The target is a SprT-like domain-containing protein from Sphingobacteriales, and the sequence used may be just one domain of it. The site is a patch of helices and adjoining loops, with a mix of hydrophobic, polar and charged residues.

Target sequence: MRKQPAKMVKPANPKMDKTLKQKYKEDFAALTTLVNSFDPCGLIGSGAPPDEYDCLTHKLLSAVYNKKTLQELKDLVLHELTHHFAVLPDTATLEEPVKSRFYNNLNNLLAALENKFY

Starting binder, a 116-residue nanobody (VHH): EVQLVESGGGLVQAGGSLRLFCAASGFTVSNYGMAWLRQAPGKRREWVALIYRSGSTRYADSVKDRFTISRDNAKNTVSLQMNSLKPEDTAIYFCARPQLMGAYLWGQGTQVTVSS

Predicted structure:
């Protein structure tokens, strides 16, 4: 997500281009707050920098902009925790109380995303 | 049985260097994120460094550019090179494997003492 498409038409109205940039920044900041509150790896709670989840936040925001369903957002989060963060190598072995806390917090994240973006 | 064992701690003068080692058994370190945390006297445990499965690294601001986390997949170890040590780096240093919701697997810790 570092580059716009090469054929993107340059806006003739700088105010409209600035408005699109501002909406993205606001949406990214809002989603960052939600993802950091979710803190699925305990990184923020242990003092890691607040941009530690930025890769997940970027992917979620892209999925939201592409109108993905809440189930698809859930699957995206689980995929990233398994493959990128590697804290979920085998979900079949999750045990209480970690299992309930995780899914409760994940459901809270999904509800907040629905309220904010859908 | 999963186990993490730290070593390499000791007494060092300010400005000196130490290298900590973490030997892992019961799992392959390259399949997981691995972290170093520390606990100073009278303070809560705090995050120091993380190495992702991909090999990408992250650091607390207080140690950035002075500490380097790395791993040796052949030896199944994680290490922390600590340079330009300061008295405020004095702490017990813990190797950890992050898990969901902060349920980390911990080593026993190794003491680092930096004298002024």

Numbering runs sequentially along each chain, without an antibody scheme. All structures and outcomes here come from a structure prediction model, so real binding may differ. Each candidate is built on the best design so far, called the template, and compared with it. The first template is the starting nanobody, which the model cannot place reliably on the target.

The first candidate changes R to E at position 58 in CDR2, where the arginine has no known partner. The binder bearing this change is predicted to underperform the template. It also lacks a dependable pose, so contacts cannot say why reversing the charge hurts. The arginine stays.

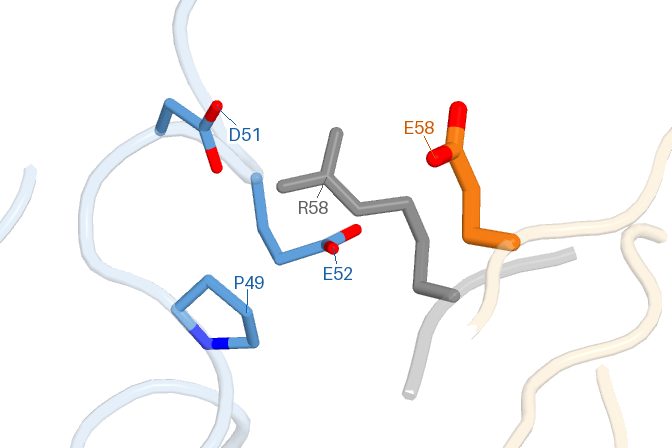
R to E at binder position 58 near target P49, D51 and E52, with the old side chain gray, the new one orange and target residues blue. Each close-up shows one of several predicted models, with close polar atoms joined by dashes; the description keeps to bonds found in a majority of the models.

The next candidate changes Y to V at position 32 in CDR1, along with Q to M at 99, L to Y at 100 and G to S at 102 in CDR3. None of the old residues has established contacts. The variant is predicted to lower affinity and is set aside. Its placement remains uncertain, and no single change can be blamed.

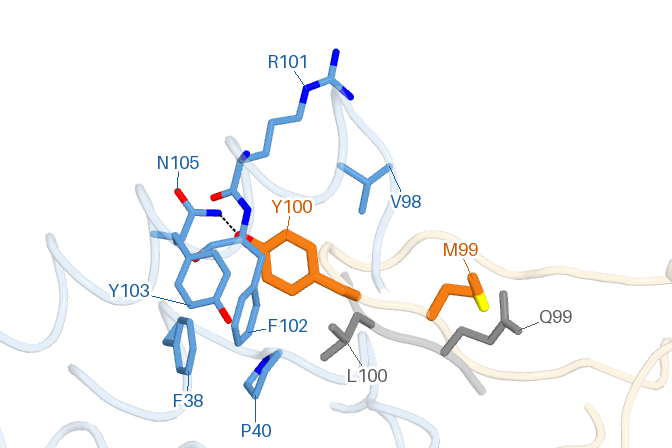
L to Y at binder position 100 and Q to M at 99, with target residues including F38, P40, V98 and F102.

Another candidate combines Y to W at position 32 with three CDR2 changes: L to F at 50, R to A at 53 and R to L at 58. What the old side chains touch is unknown. Under these changes, predicted affinity goes down. Trading positive charge for hydrophobic surface brings no settled pose, and the template is kept.

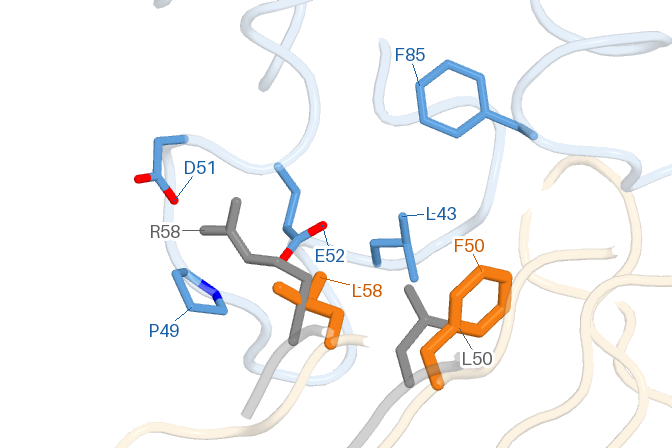
R to L at binder position 58 and L to F at 50, with target L43, P49, D51, E52 and F85.

In CDR3, a candidate changes L to I at position 100, where the leucine has no assignable partner. Its modelled binding is on par with that of the template. The two side chains share size and hydrophobicity, which may explain the tie, though the pose is still unresolved. Leucine is retained.

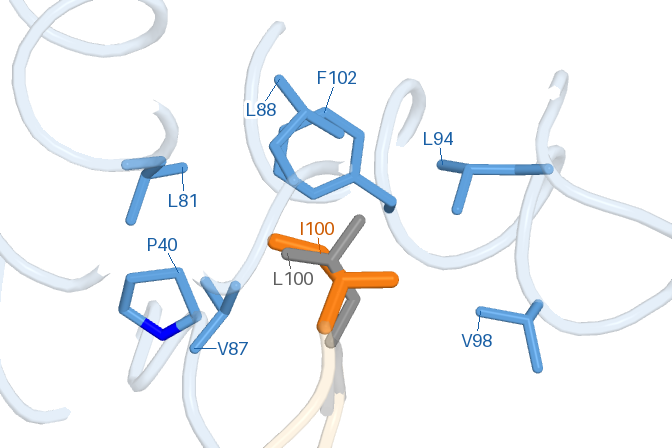
L to I at binder position 100, with target residues including V87, L94, V98 and F102.

The following candidate changes Y to F at position 32, P to T at 98, L to K at 100 and G to R at 102, all without defined contacts. This binder is predicted to do worse than the template and is dropped. It adds positive charge to CDR3, but with no trustworthy pose the cause stays open.

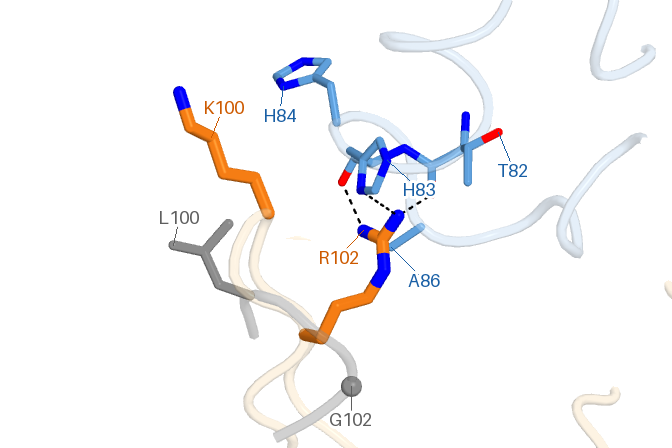
L to K at binder position 100 and G to R at 102, with the old binder laid onto the new pose near target T82, H83, H84 and A86.

A candidate then changes Y to S at position 59 in CDR2, where the tyrosine's contacts are likewise unknown. The variant is expected to roughly preserve affinity. Removing the ring does not settle the binder on the target, and the template stands.

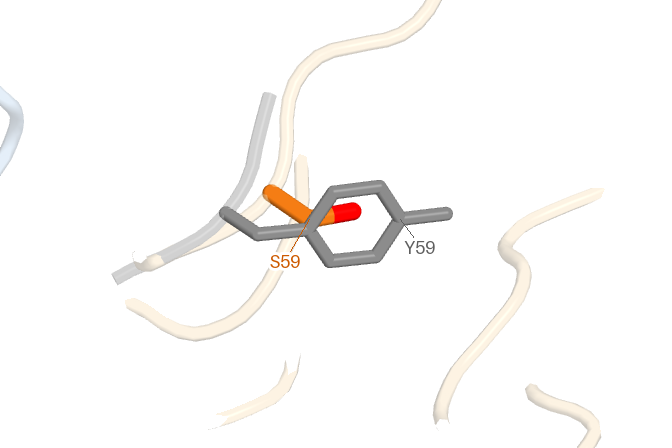
Y to S at binder position 59, with no target residue close enough to be drawn.

Back in CDR3, a candidate changes L to E at position 100, the leucine still having no defined partner. Computed affinity falls, and the change is discarded. There is no reliable interface to inspect, but since isoleucine is tolerated and glutamate is not, the position may prefer a hydrophobic side chain.

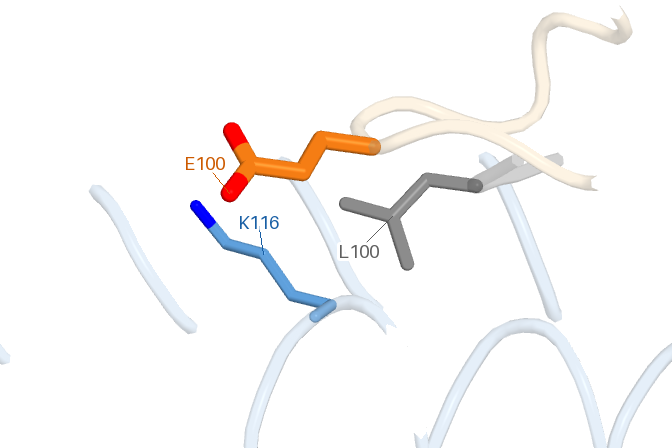
L to E at binder position 100, with the old binder laid onto the new pose near target K116.

The next candidate changes Y to W at position 104, a CDR3 residue with no established contacts. Its predicted binding is far stronger than that of the template. The binder now has a credible pose, in which W104 hydrogen bonds to the backbone of target C41 and lies against target G42, L43 and S46. Tryptophan offers a broad ring and an NH donor, and that pairing probably suits a stretch where glycine leaves the main chain accessible. This candidate becomes the template.

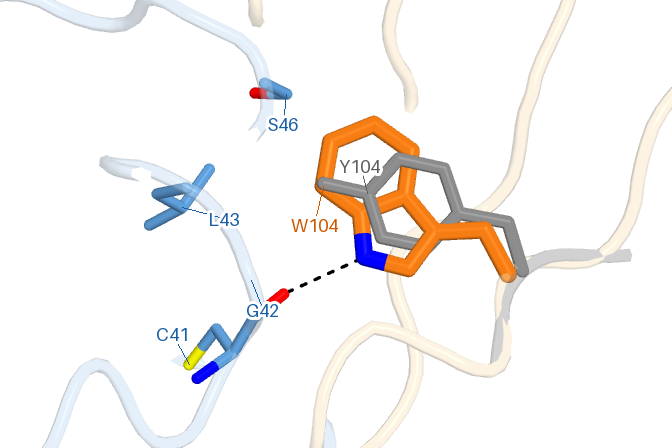
Y to W at binder position 104, with target C41, G42, L43 and S46.

In CDR1, a candidate changes G to L at position 33, where the glycine only grazes target F85 and A86. The binder bearing this change is predicted to outperform the template. L33 rests against target L43. Elsewhere, binder L50 gains contact with target L43 and E52, and the backbone of binder M101 hydrogen bonds to target R101. The leucine likely fills space that glycine leaves empty and helps seat the neighbouring loops. It is carried forward.

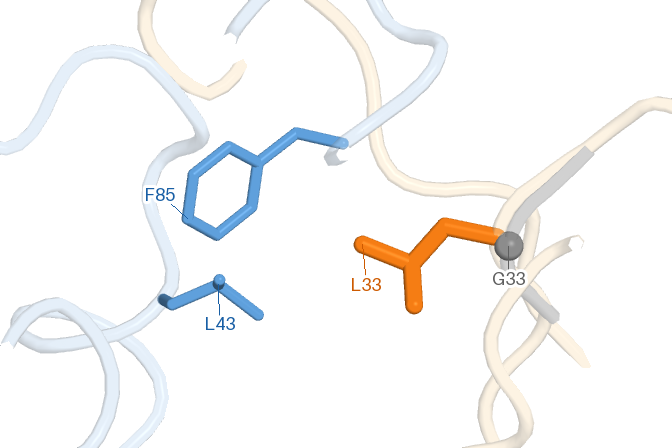
G to L at binder position 33, with target L43 and F85.

The following candidate changes N to D at position 31, Y to R at 32, P to V at 98 and A to D at 103. Binder N31 and Y32 just brush target A86, while binder P98 has slight contact with target C41 and V87, and binder A103 with target V98. The variant is predicted to enhance affinity.

Binder V98 now nestles against target C41, L43 and V87, and binder D103 against target V98. Binder R32 hydrogen bonds to the backbone of target A86, which D31 still only skims, and binder L33 shifts from target L43 to F85. Closer hydrophobic packing around the new valine is a plausible reason, but the changes arrive together and none can take the credit. All four enter the template.

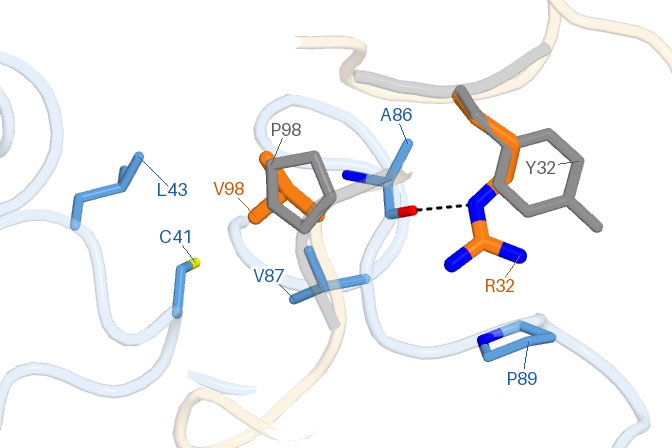
P to V at binder position 98 and Y to R at 32, with target C41, L43, A86, V87 and P89.

A candidate next changes G to D at position 102, where the glycine makes only glancing contact with target C41 and G42. Under this change, predicted affinity holds about steady. D102 forms a salt bridge with target R101. Binder M101 gains contact with target G42 and R101 but leaves P40 and N105, while binder W104 adds packing on target C41. The gains and losses may cancel, and a salt bridge open to water often adds little. The template keeps glycine.

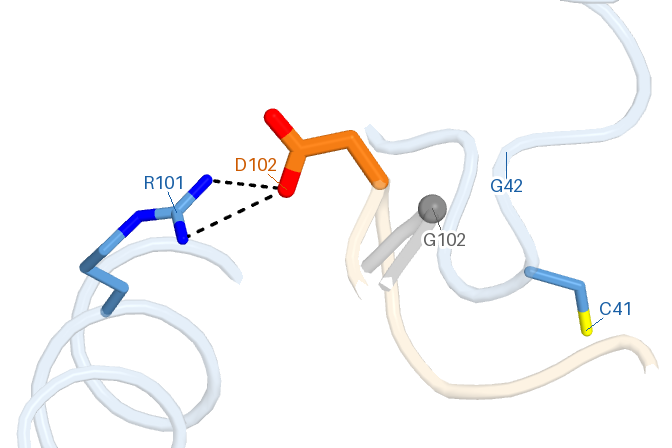
G to D at binder position 102, with target C41, G42 and R101.

Another candidate changes L to M at position 33, Y to S at 52, D to E at 103 and W to A at 104. In the template, L33 sits against target F85, and Y52 hydrogen bonds to target E52 while covering H84 and F85. D103 touches target V98, and W104 holds target C41, G42, L43 and S46. The candidate's modelled binding is far weaker than the template's.

Neither S52 nor A104 keeps a stable contact. Binder R32 loses its bond to target A86, and binder L50 comes off target L43 and E52. M33 still meets target F85, and E103 keeps target V98 while adding a salt bridge to R101. Losing both aromatic rings is the likely cause, though their shares cannot be separated. The template is unchanged.

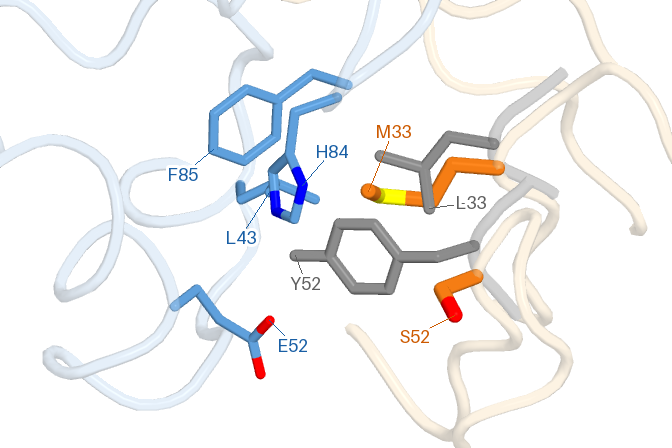
L to M at binder position 33 and Y to S at 52, with target L43, E52, H84 and F85.

The next candidate changes L to W at position 100, where the leucine sits among target V87, L94, V98 and F102. This binder is predicted to underperform the template. W100 keeps target L94, V98 and F102, reaches L88, P89 and K99, and makes a main-chain hydrogen bond with V87. Binder L33 gains target V87, but binder M101 trades target P40 for R101, and binder D103 leaves target V98. The larger ring may fit only by displacing the rest of CDR3, so the wider contact does not pay. Leucine stays.

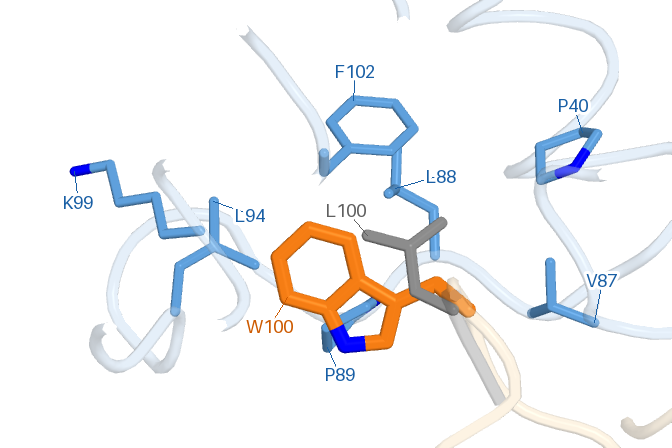
L to W at binder position 100, with target residues including V87, L88, P89, L94 and F102.

In CDR2, a candidate changes R to P at position 53, where the arginine lies against target H83 and hydrogen bonds to its backbone. The variant is expected to leave affinity about the same. P53 gives up those interactions and only skims target H84 and A86, which suggests that the arginine contributes little. The change is not adopted.

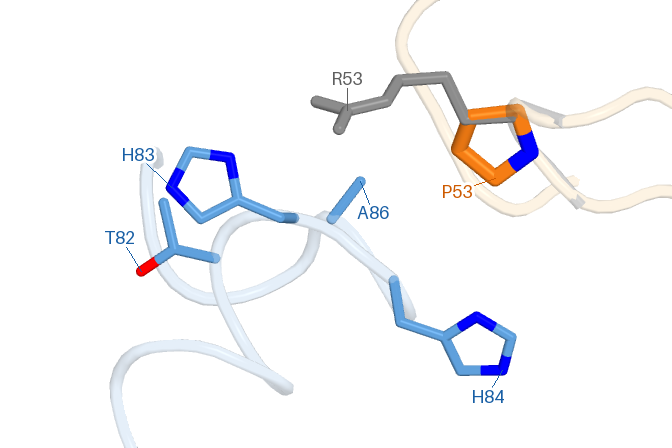
R to P at binder position 53, with target T82, H83, H84 and A86.

A further candidate changes R to K at position 53, replacing the same arginine and its hold on target H83. Predicted affinity is essentially level. K53 leans on target A86 instead. With proline and lysine both tolerated, neither the charge nor the bond to H83 seems necessary. The template keeps arginine.

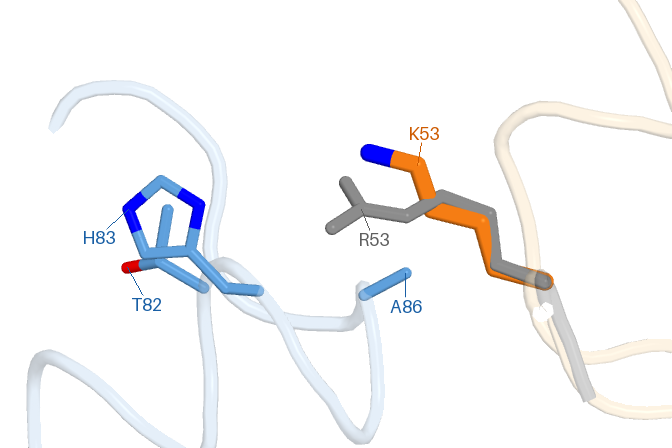
R to K at binder position 53, with target T82, H83 and A86.

Next door, a candidate changes Y to L at position 52, where the tyrosine hydrogen bonds to target E52 and packs against H84 and F85. Its computed binding is weaker than that of the template. L52 retains only target H84, although binder L33 picks up target V87. Leucine has neither the hydroxyl nor the flat ring, so tyrosine's combination of polar reach and aromatic packing probably matters. That also fits the loss of contact with serine here. Tyrosine stays.

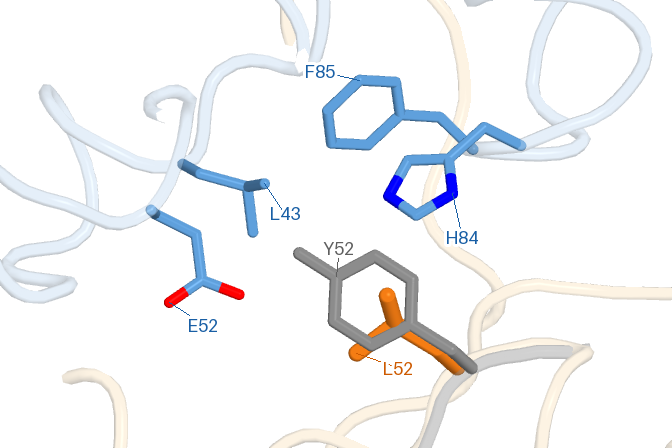
Y to L at binder position 52, with target L43, E52, H84 and F85.

In CDR1, a candidate changes R to M at position 32, where the arginine hydrogen bonds to the backbone of target A86. The binder bearing this change is predicted to perform like the template, which is kept. M32 loses the bond and hardly reaches A86. The bond thus appears dispensable, and it probably does not explain the gain made when this arginine arrived with other changes.

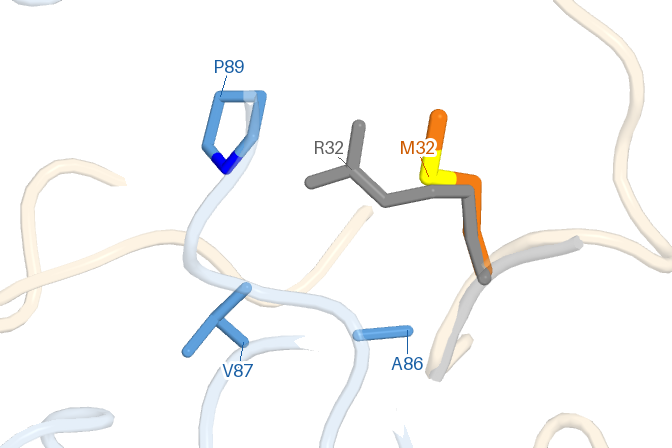
R to M at binder position 32, with target A86, V87 and P89.

The best design overall is this template, which has a confidently modelled interface and is predicted to bind far better than the start. It carries N to D at position 31, Y to R at 32, G to L at 33, P to V at 98, A to D at 103 and Y to W at 104.

Final sequence: EVQLVESGGGLVQAGGSLRLFCAASGFTVSDRLMAWLRQAPGKRREWVALIYRSGSTRYADSVKDRFTISRDNAKNTVSLQMNSLKPEDTAIYFCARVQLMGDWLWGQGTQVTVSS

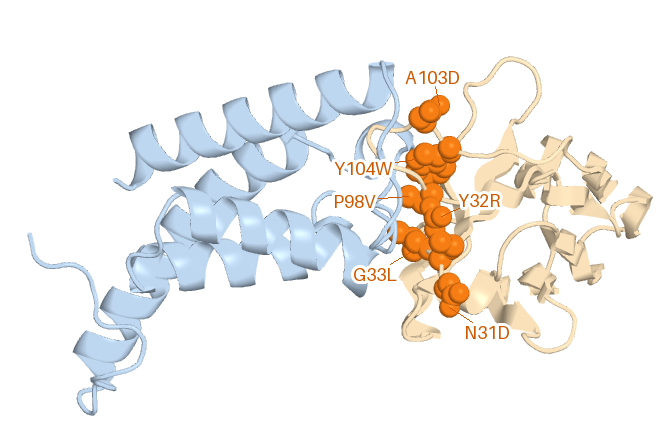
The whole final complex, with the target pale blue, the binder pale orange and side chains that differ from the start as orange spheres.

Against this target, the predictions favor hydrophobic packing combined with hydrogen bonds to accessible backbone. The clearest preference is for tryptophan at binder position 104, against target C41 to S46. They also favor leucine over glycine at 33, beside target F85, and tyrosine at 52, spanning target E52, H84 and F85. Position 100 appears to suit a medium aliphatic side chain, facing target V87, L94, V98 and F102.

Other binder residues support the modelled interface without having been tested alone. V98 meets target C41, L43 and V87, L50 meets target L43 and E52, and M101 meets target P40, F102 and N105. Framework W47 bonds to the backbone of target S46 and covers G47 to P49. Binder R58 forms salt bridges with target D51 and E52, which may explain why glutamate is disfavored there.

Binder positions 32 and 53 look tolerant despite their hydrogen bonds, and an added salt bridge from position 102 brings no predicted gain. The predictions argue against shrinking the aromatic residues at 52 and 104, placing an acid at 58, or putting glutamate or tryptophan at 100.